# Side-chain substitutions in a nanobody designed against a tick globin

The target, a globin domain-containing protein from hard ticks (Ixodidae), presents a helical surface on which nonpolar side chains lie beside acidic and basic ones. A binder must cover the nonpolar atoms without stripping water from charges it cannot pair. Every structure and outcome described here is computed, and none is measured.

Target sequence: MGNSSSADSSLADTVTGLSNLEKQAIRDTWAWFKKQIRTSSVAIFVVLFLRYPEYQKMFPLFADHPTAELPKNPKMLAHSLTFAYAITSIVDRPVCLLEFSLRPTLDEPETVEELVRKLATAHAPRSPTMSTQFEHMGCAVVDVLGEKLGAAMTPTATAAWRKLFAFIVSTSAKVFEDAHVRNFSEVLAETASSAVPGSASGAVSPK

Starting nanobody (VHH) sequence: DVQLQASGGGSVQAGGSLRLSCVASQNIFDMVPVGWYRQVPGSQRERVALIFLSFTFLAGSVEGRFTISRDNAKNSIYLQMNNLKPEDSAVYYCRAYDDGGYWGQGTQVTVSS

A model of the two together, with the target as the first chain:
């Protein structure tokens, strides 16, 4: 962990593919995003749902609402904030006065991987094409960051965020593939007794 | 209550062009999605084009033929409709979802074959 902070800030870690320079660009741009986290996080979902109306139908709380009304919907705000806090947990350090020596989570790439695996596990039962949905979500995040930050969203920062989402998507795809195999096997094994969903719950990820 | 006034409709032959305008009584275009919907009698209204922030969203049936734009100084959005087809005939409504669901009168577009 943290070995990429020793000498060469351009050297990428072997888990996420992010260099220290790229990790810093992600943290700096996310810090700006958080200053307007309420409106910015809702904008991500509105852009996503306007691009892909079928994704909105996967959220029972919002399925029947016109997408253009969602910016005023308190349930949309709550869901969007939960999503933004999940990203924060991946890219930022925990805030604690007594633990201000804590390292940013991006400097612990194995921890990032486990957070992503936990997020993906919570989403695995929702859709057979969830990897594609994560990819489109990443594009919406990058685009809204660019809109909100303007020139502060440099080409380096843009590329860094795309690398982070590429890692999230590829890691999540492995979880989804494994979960589909395991769920099928578990259903066959449990057909004679009672059905209990095998998916993890209580993850930071939204519904 | 924000009022939206749509205009610019009319009759045109297939292949022709029209430009619709929508003027808002207040500047709302930076805060909520705003855009154009259309309705043929007996059918549900369908989304044609929206603008939100700097992003635009066009229905597949009009992509490549219609363009949405805005002019913040005039509190207006525009729908440029090129290569019109008879199936584009409808009443076109301008709507911002900050106004509680009122649609107004709309503007009729009729495309003859």
């Amino acid at each position: 962990m943290g070995n990429s902070s020793s000498a060469d800030s351009s050297l990428a870690d072997t888990v996420t593919g992010l260099s220290n320079l790229e990790k810093q660009a992600i943290r700096d741009t996310w810090a700006w995003f958080k200053k307007q986290i309420r409106t910015s996080s809702v904008a991500i979902f509105v852009v996503l749902f306007l691009r892909y109306p079928e994704y909105q139908k996967m959220f029972p709380l919002f399925a029947d609402h016109p997408t253009a009304e969602l910016p005023k919907n308190p349930k949309m705000l709550a869901h969007s904030l939960t999503f933004a806090y999940a990203i924060t947990s991946i890219v930022d350090r925990p805030v604690c006065l007594l633990e201000f020596s804590l390292r940013p989570t991006l400097d612990e790439p194995e921890t990032v991987e486990e957070l992503v695996r936990k997020l993906a596990t919570a989403h695995a039962p929702r859709s057979p094409t969830m990897s594609t949905q994560f990819e489109h979500m990443g594009c919406a995040v990058v685009d809204v960051l660019g809109e909100k930050l303007g020139a502060a969203m440099t080409p380096t920062a843009t590329a860094a965020w795309r690398k982070l989402f590429a890692f999230i998507v590829s890691t999540s795809a492995k979880v989804f593939e494994d979960a589909h195999v395991r769920n099928f096997s578990e259903v066959l094994a449990e057909t004679a007794s009672s059905a209990v969903p095998g998916s993890a719950s209580g993850a930071v990820s939204p519904k | 209550d924000v009022q939206l006034q749509a205009s610019g409709g009319g009759s045109v032959q297939a292949g022709g062009s029209l430009r619709l305008s929508c003027v808002a009584s207040q500047n709302i275009f930076d805060m909520v999605p705003v855009g154009w919907y259309r309705q043929v009698p007996g059918s549900q209204r369908e989304r044609v084009a929206l603008i939100f922030l700097s992003f635009t969203f066009l229905a597949g049936s009009v992509e490549g033929r219609f363009t949405i734009s805005r002019d913040n100084a005039k509190n207006s959005i525009y729908l440029q409709m090129n290569n019109l087809k008879p199936e584009d005939s409808a009443v076109y409504y301008c709507r911002a979802y900050d106004d509680g669901g009122y649609w107004g009168q709309g503007t009729q577009v009729t495309v003859s074959s």

Numbering is sequential along each chain and follows no antibody scheme. In the starting model, CDR2 supplies most contacts. Binder F52 lies against target A43, V46 and V47, binder F55 against target V47, D143, V144 and E147, and binder F57 against target L50 and R51. Binder L50 meets target L50, while binder L53 and S54 engage target E147. In CDR1, P33 touches target V46, L50 and A68, and in CDR3, Y97 touches target A68 and E69. Each mutant is compared with the parent sequence, the best design up to that point.

(1) For the S54->R + Y97->E + D98->L mutant, the predicted strength of binding shrinks. Binder R54 trades a hydrogen bond to target E147 for a salt bridge, and binder L98 reaches target K72. However, binder E97 loses target E69, possibly through charge repulsion, and binder P33 loses target L50. The parent sequence is kept.

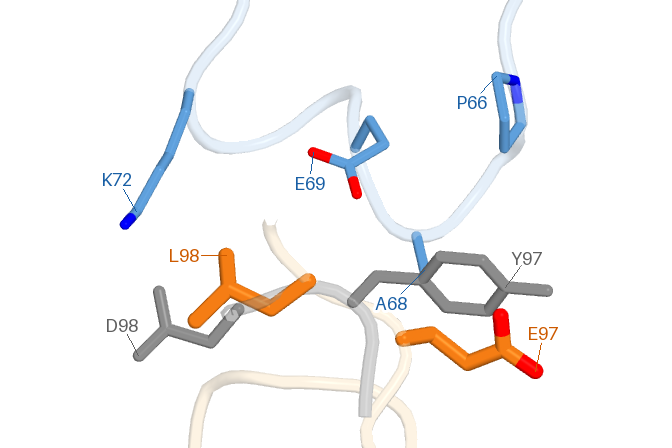
Y97->E + D98->L near target A68, E69 and K72, with old side chains gray, new ones orange and target residues blue. Here and below, any dashes link polar atoms that lie close in one sampled model; some don't hold up in repeat predictions, and the text doesn't count them.

(2) L53->P + F55->V + Y97->F is likely a large setback. No reliable complex is modelled, and the mutant is dropped. Valine may be too short to span target V47, D143, V144 and E147 as binder F55 does, and proline may distort CDR2.

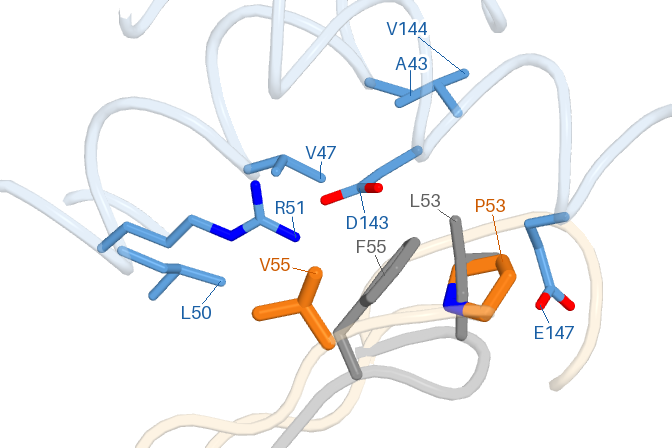
F55->V + L53->P near target V47, D143, V144 and E147.

(3) With F57->Y, predicted affinity for the target worsens sharply. The parent ring rests against target L50 and R51, whereas the mutant has no well-defined placement and is discarded. Only a hydroxyl is added, which suggests that this spot lacks either room or a hydrogen-bond partner for it.

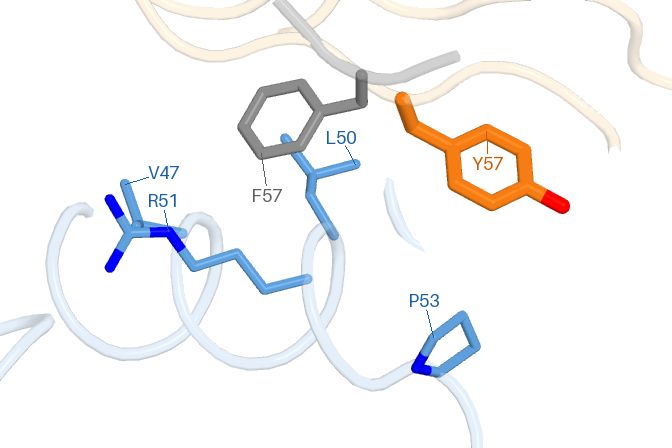
F57->Y near target V47, L50 and R51.

(4) F52->V + L53->V + D98->P yields a binder expected to grip the target far less firmly than the parent sequence, which is retained. Its binding geometry is unresolved. Removing the ring that covers target A43, V46 and V47 is a plausible cause, although the other mutations may contribute.

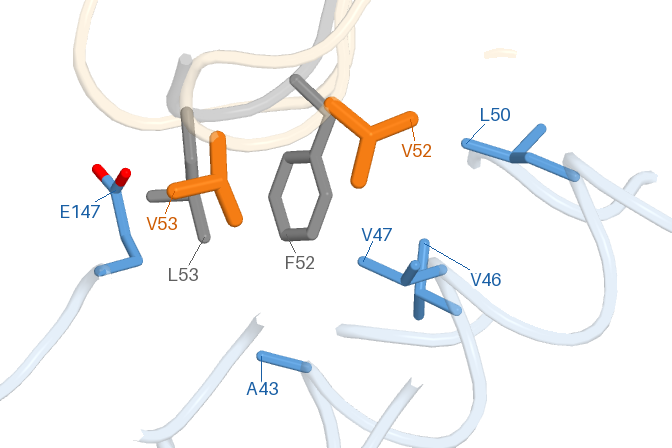
F52->V + L53->V, laid onto the parent's pose, near target A43, V46, V47 and E147.

(5) When introduced into this binder, L50->F + F55->Y + Y97->D severely impairs predicted binding. The mutant does not dock convincingly and is set aside. Binder F50 might crowd target L50, Y55 adds a hydroxyl to a packed ring, and D97 puts an acid where tyrosine meets target E69.

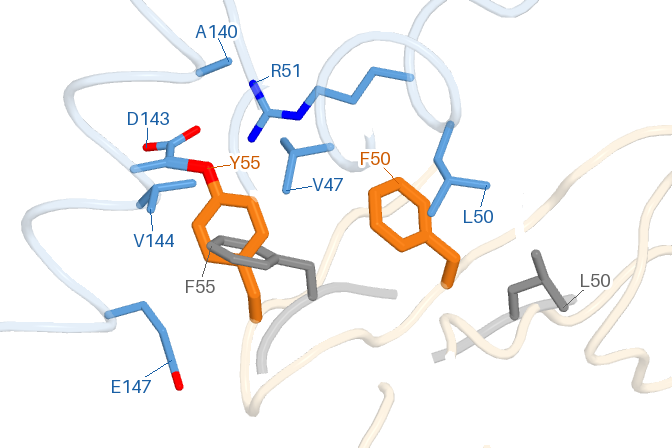
F55->Y + L50->F near target V47, L50, D143 and V144.

(6) For the G100->R mutant, the computed strength of binding persists at about the same level. Neither glycine nor arginine makes a lasting target contact from this CDR3 position, so the added charge apparently goes unused. The mutation is not kept.

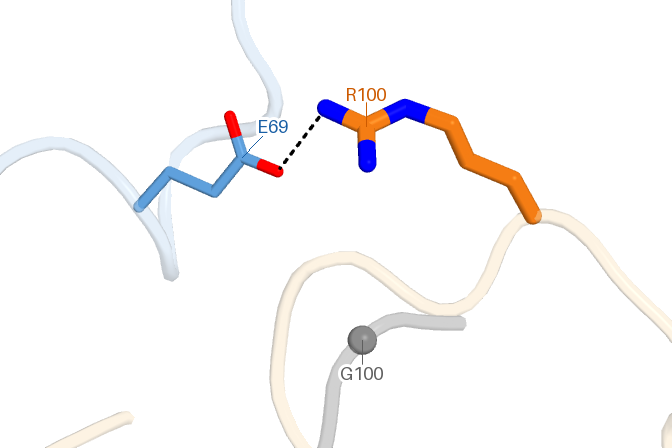
G100->R near target E69, with the old binder laid onto the new pose.

(7) S54->R + Y97->R + D98->G is likely a setback. Binder R54 again pairs with target E147, and binder R47 gains contact with target L50. However, binder R97 leaves target A68 and E69, which binder G98 only grazes. The lost aromatic packing may outweigh the gains, and the parent sequence stands.

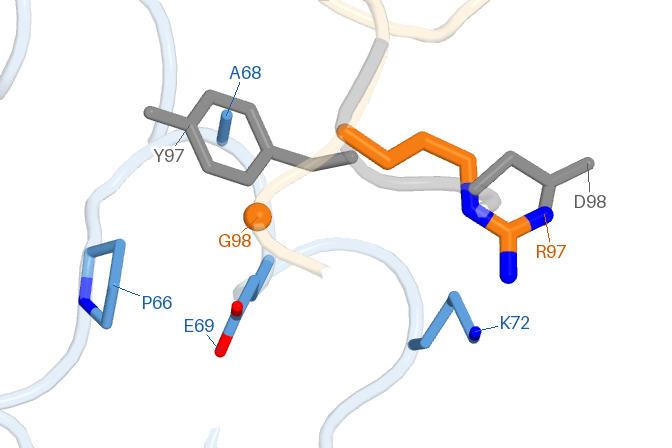
Y97->R + D98->G near target A68, E69 and K72.

(8) With V32->D, predicted affinity is roughly maintained. Valine has no steady partner on the target, whereas aspartate forms a salt bridge with target K72. The cost of desolvating both charges may cancel their attraction. The mutation is not carried forward.

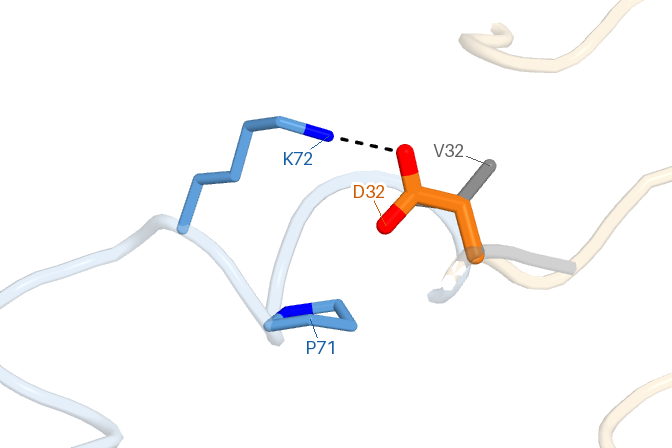
V32->D near target P71 and K72.

(9) L50->M + F55->W + F57->H yields a binder predicted to hold the target much less firmly. No dependable arrangement emerges, and the mutant is dropped. Tryptophan may be too large for the space by target V47 and V144, and histidine too polar to cover target L50.

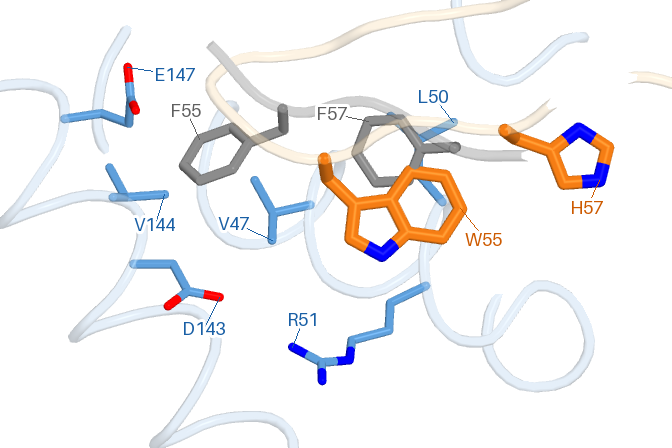
F55->W + F57->H near target V47, L50, R51 and V144.

(10) When introduced into CDR1, M31->F + V32->T + V34->M improves predicted binding. Binder M31 has no steady target contact, but F31 lies against target T39, V42 and P71. Binder S54 also gains a backbone hydrogen bond to target E147, while binder P33 loses target L50. Since binder positions 32 and 34 remain unengaged, the new ring is the likeliest contributor, though it is not tested alone. This mutant becomes the parent sequence.

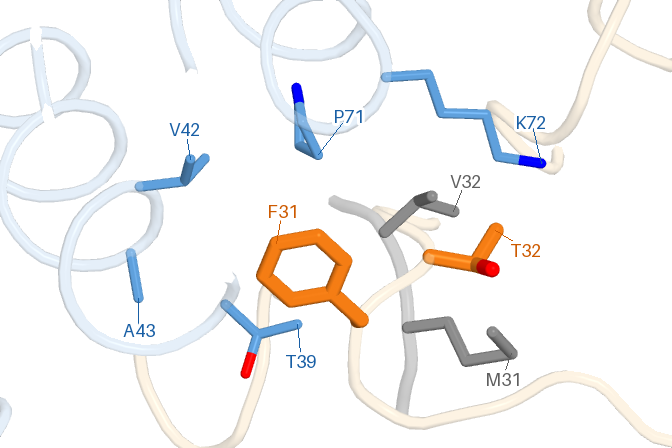
M31->F + V32->T near target T39, V42, P71 and K72.

(11) For the F52->Y + F55->H + Y97->W mutant, the modelled strength of binding shrinks greatly. Its position on the target is uncertain, and it is discarded. Binder F52 and F55 both cover target V47 in the parent, so more polar rings may suit that surface poorly.

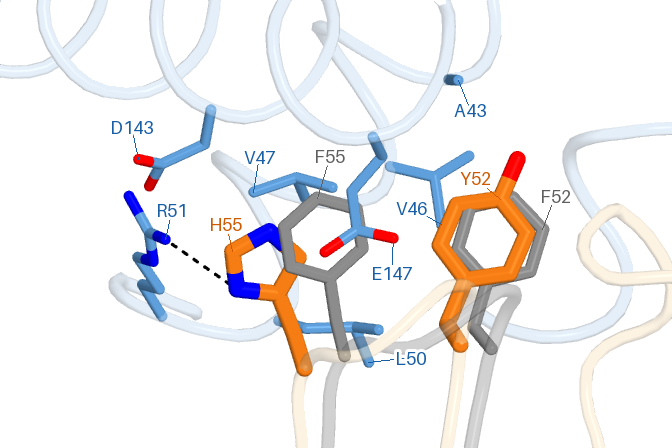
F52->Y + F55->H near target A43, V46, V47 and D143.

(12) F31->T + L53->K + D99->Y is likely a major setback. The model offers no trustworthy complex, and the parent sequence is kept. Threonine probably cannot replace the ring against target T39, V42 and P71, and any attraction between binder K53 and target E147 evidently does not compensate.

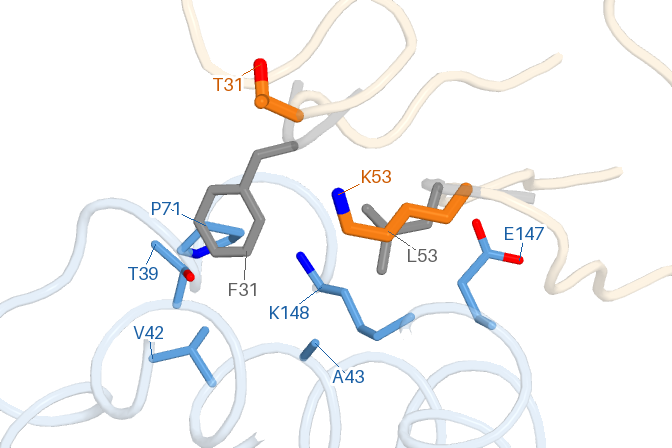
F31->T + L53->K near target T39, V42, P71 and E147.

(13) With T56->G, predicted affinity improves. Neither residue steadily touches the target. Binder F55 loses target V144, and binder D30 approaches the like-charged target E147, so the contacts do not explain the gain. Glycine may ease the backbone between binder F55 and F57. The mutation joins the parent sequence.

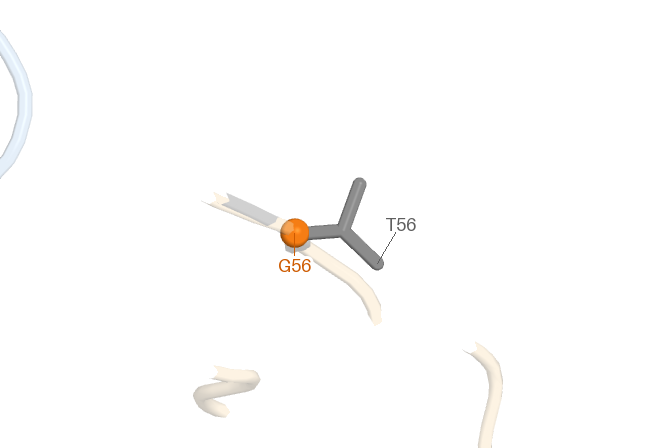
T56->G, with no target residue close enough to be drawn.

(14) F29->S + L58->Y + Y97->F yields a binder expected to grip the target more firmly. Binder F97 keeps the contact with target A68, and binder positions 29 and 58 have no steady contact before or after. Binder F55 regains target V144 and binder F57 adds target V47, suggesting better seating of CDR2, though no single mutation can be credited. All three are carried forward.

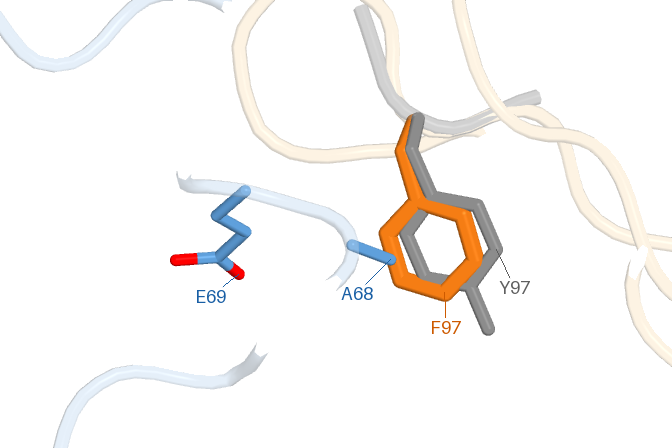
Y97->F near target A68 and E69.

(15) When introduced into this binder, L50->A + S54->T + F57->R greatly impairs predicted binding. The mutant has no clear binding mode and is dropped. It removes two hydrophobic side chains that cover target L50, and threonine may disturb the hydrogen bonds to target E147.

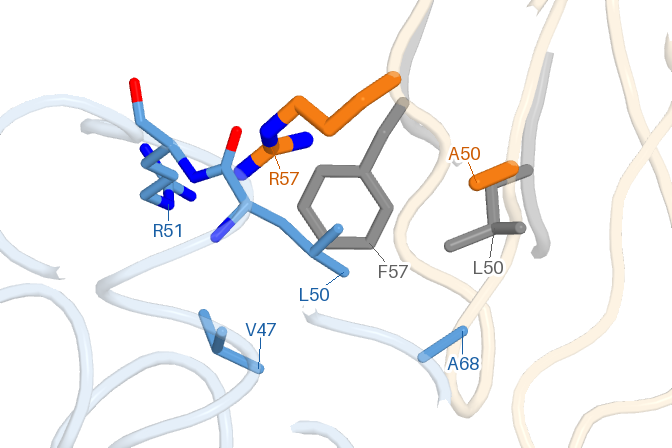
F57->R + L50->A near target V47, L50, R51 and A68.

(16) For the F31->E + P33->L + F55->R mutant, the computed strength of binding falls steeply. Binder E31 trades packing against target T39, V42 and P71 for a salt bridge with target K148. Binder R55 pairs with target D143 but leaves V47, V144 and E147, and sits near the positive target R51. Binder L33 and F52 both lose target P71. The new ion pairs appear to be poor substitutes for nonpolar packing, and the parent sequence is retained.

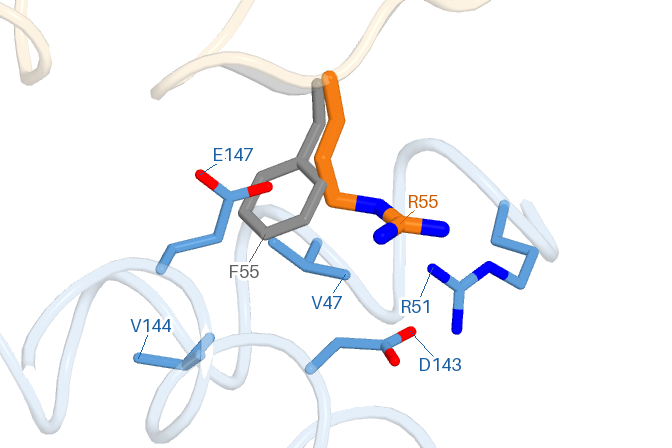
F55->R near target V47, R51, D143 and V144.

(17) L53->G + F55->Y + D98->S is likely a large setback. The mutant cannot be placed reliably and is set aside. It removes a leucine that touches target E147 and an aspartate that, in this parent, pairs with target K72. Either loss could matter, as could the added hydroxyl at binder position 55.

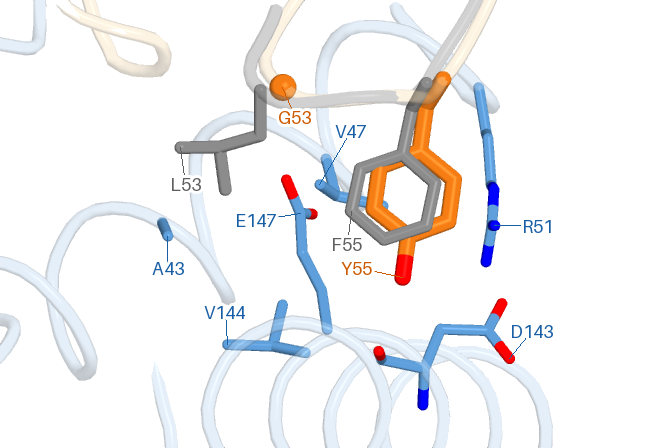
F55->Y + L53->G near target V47, D143, V144 and E147.

(18) With F31->Y + T32->V + D98->G, predicted affinity worsens. Binder Y31 keeps target T39 and hydrogen-bonds to target K148, but leaves target V42 and P71. The salt bridge from binder D98 to target K72 disappears, and binder F52 and F55 lose target P71 and V144, respectively. These losses probably outweigh the new bond, and the mutant is not kept.

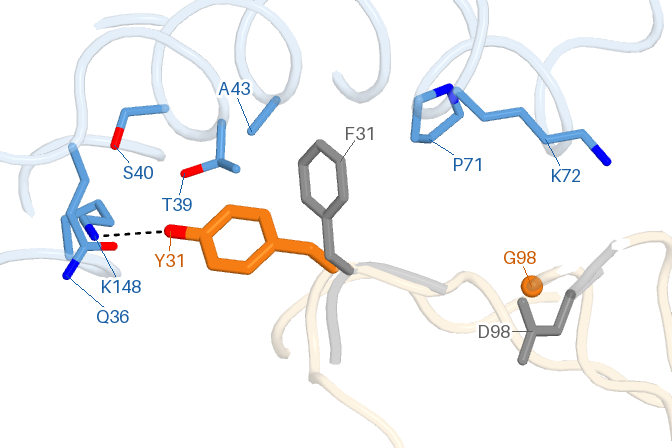
F31->Y + D98->G near target T39, P71, K72 and K148.

The best design overall is mutant 14, which is predicted to bind far better than the start and has a confidently modelled interface. It carries F29->S + M31->F + V32->T + V34->M + T56->G + L58->Y + Y97->F.

Final sequence: DVQLQASGGGSVQAGGSLRLSCVASQNISDFTPMGWYRQVPGSQRERVALIFLSFGFYAGSVEGRFTISRDNAKNSIYLQMNNLKPEDSAVYYCRAFDDGGYWGQGTQVTVSS

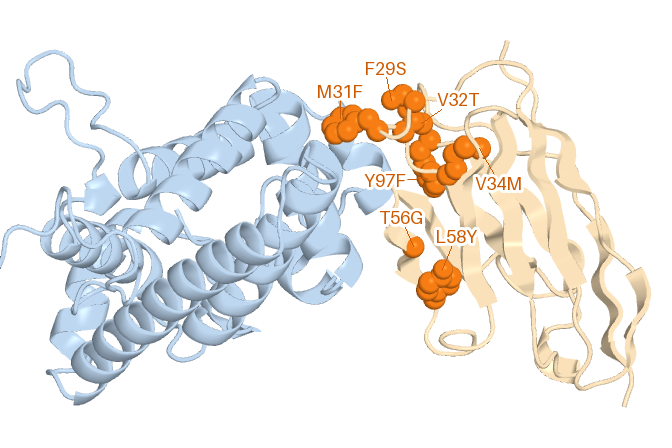
The whole final complex, with the target pale blue, the binder pale orange and side chains that differ from the start as orange spheres.

The predictions favor a binder that covers the target's nonpolar surface, around V42, V46, V47, L50, P71 and V144, with phenylalanines at binder positions 31, 52, 55 and 57. Binder P33, L50 and F97 extend this cover to target A68. At the charged margins, the favored design places binder L53 and a hydrogen-bonding S54 against target E147, and pairs binder D98 and D99 with target K72. Glycine is preferred to threonine at binder position 56, despite making no steady contact.

The predictions disfavor replacing the four central phenylalanines with smaller, charged or more polar residues, even tyrosine. That effect is isolated only at binder position 57 and is inferred from combined mutations elsewhere. They also disfavor giving up packing to gain an ion pair, since even a salt bridge added with no loss of contacts leaves predicted binding about the same.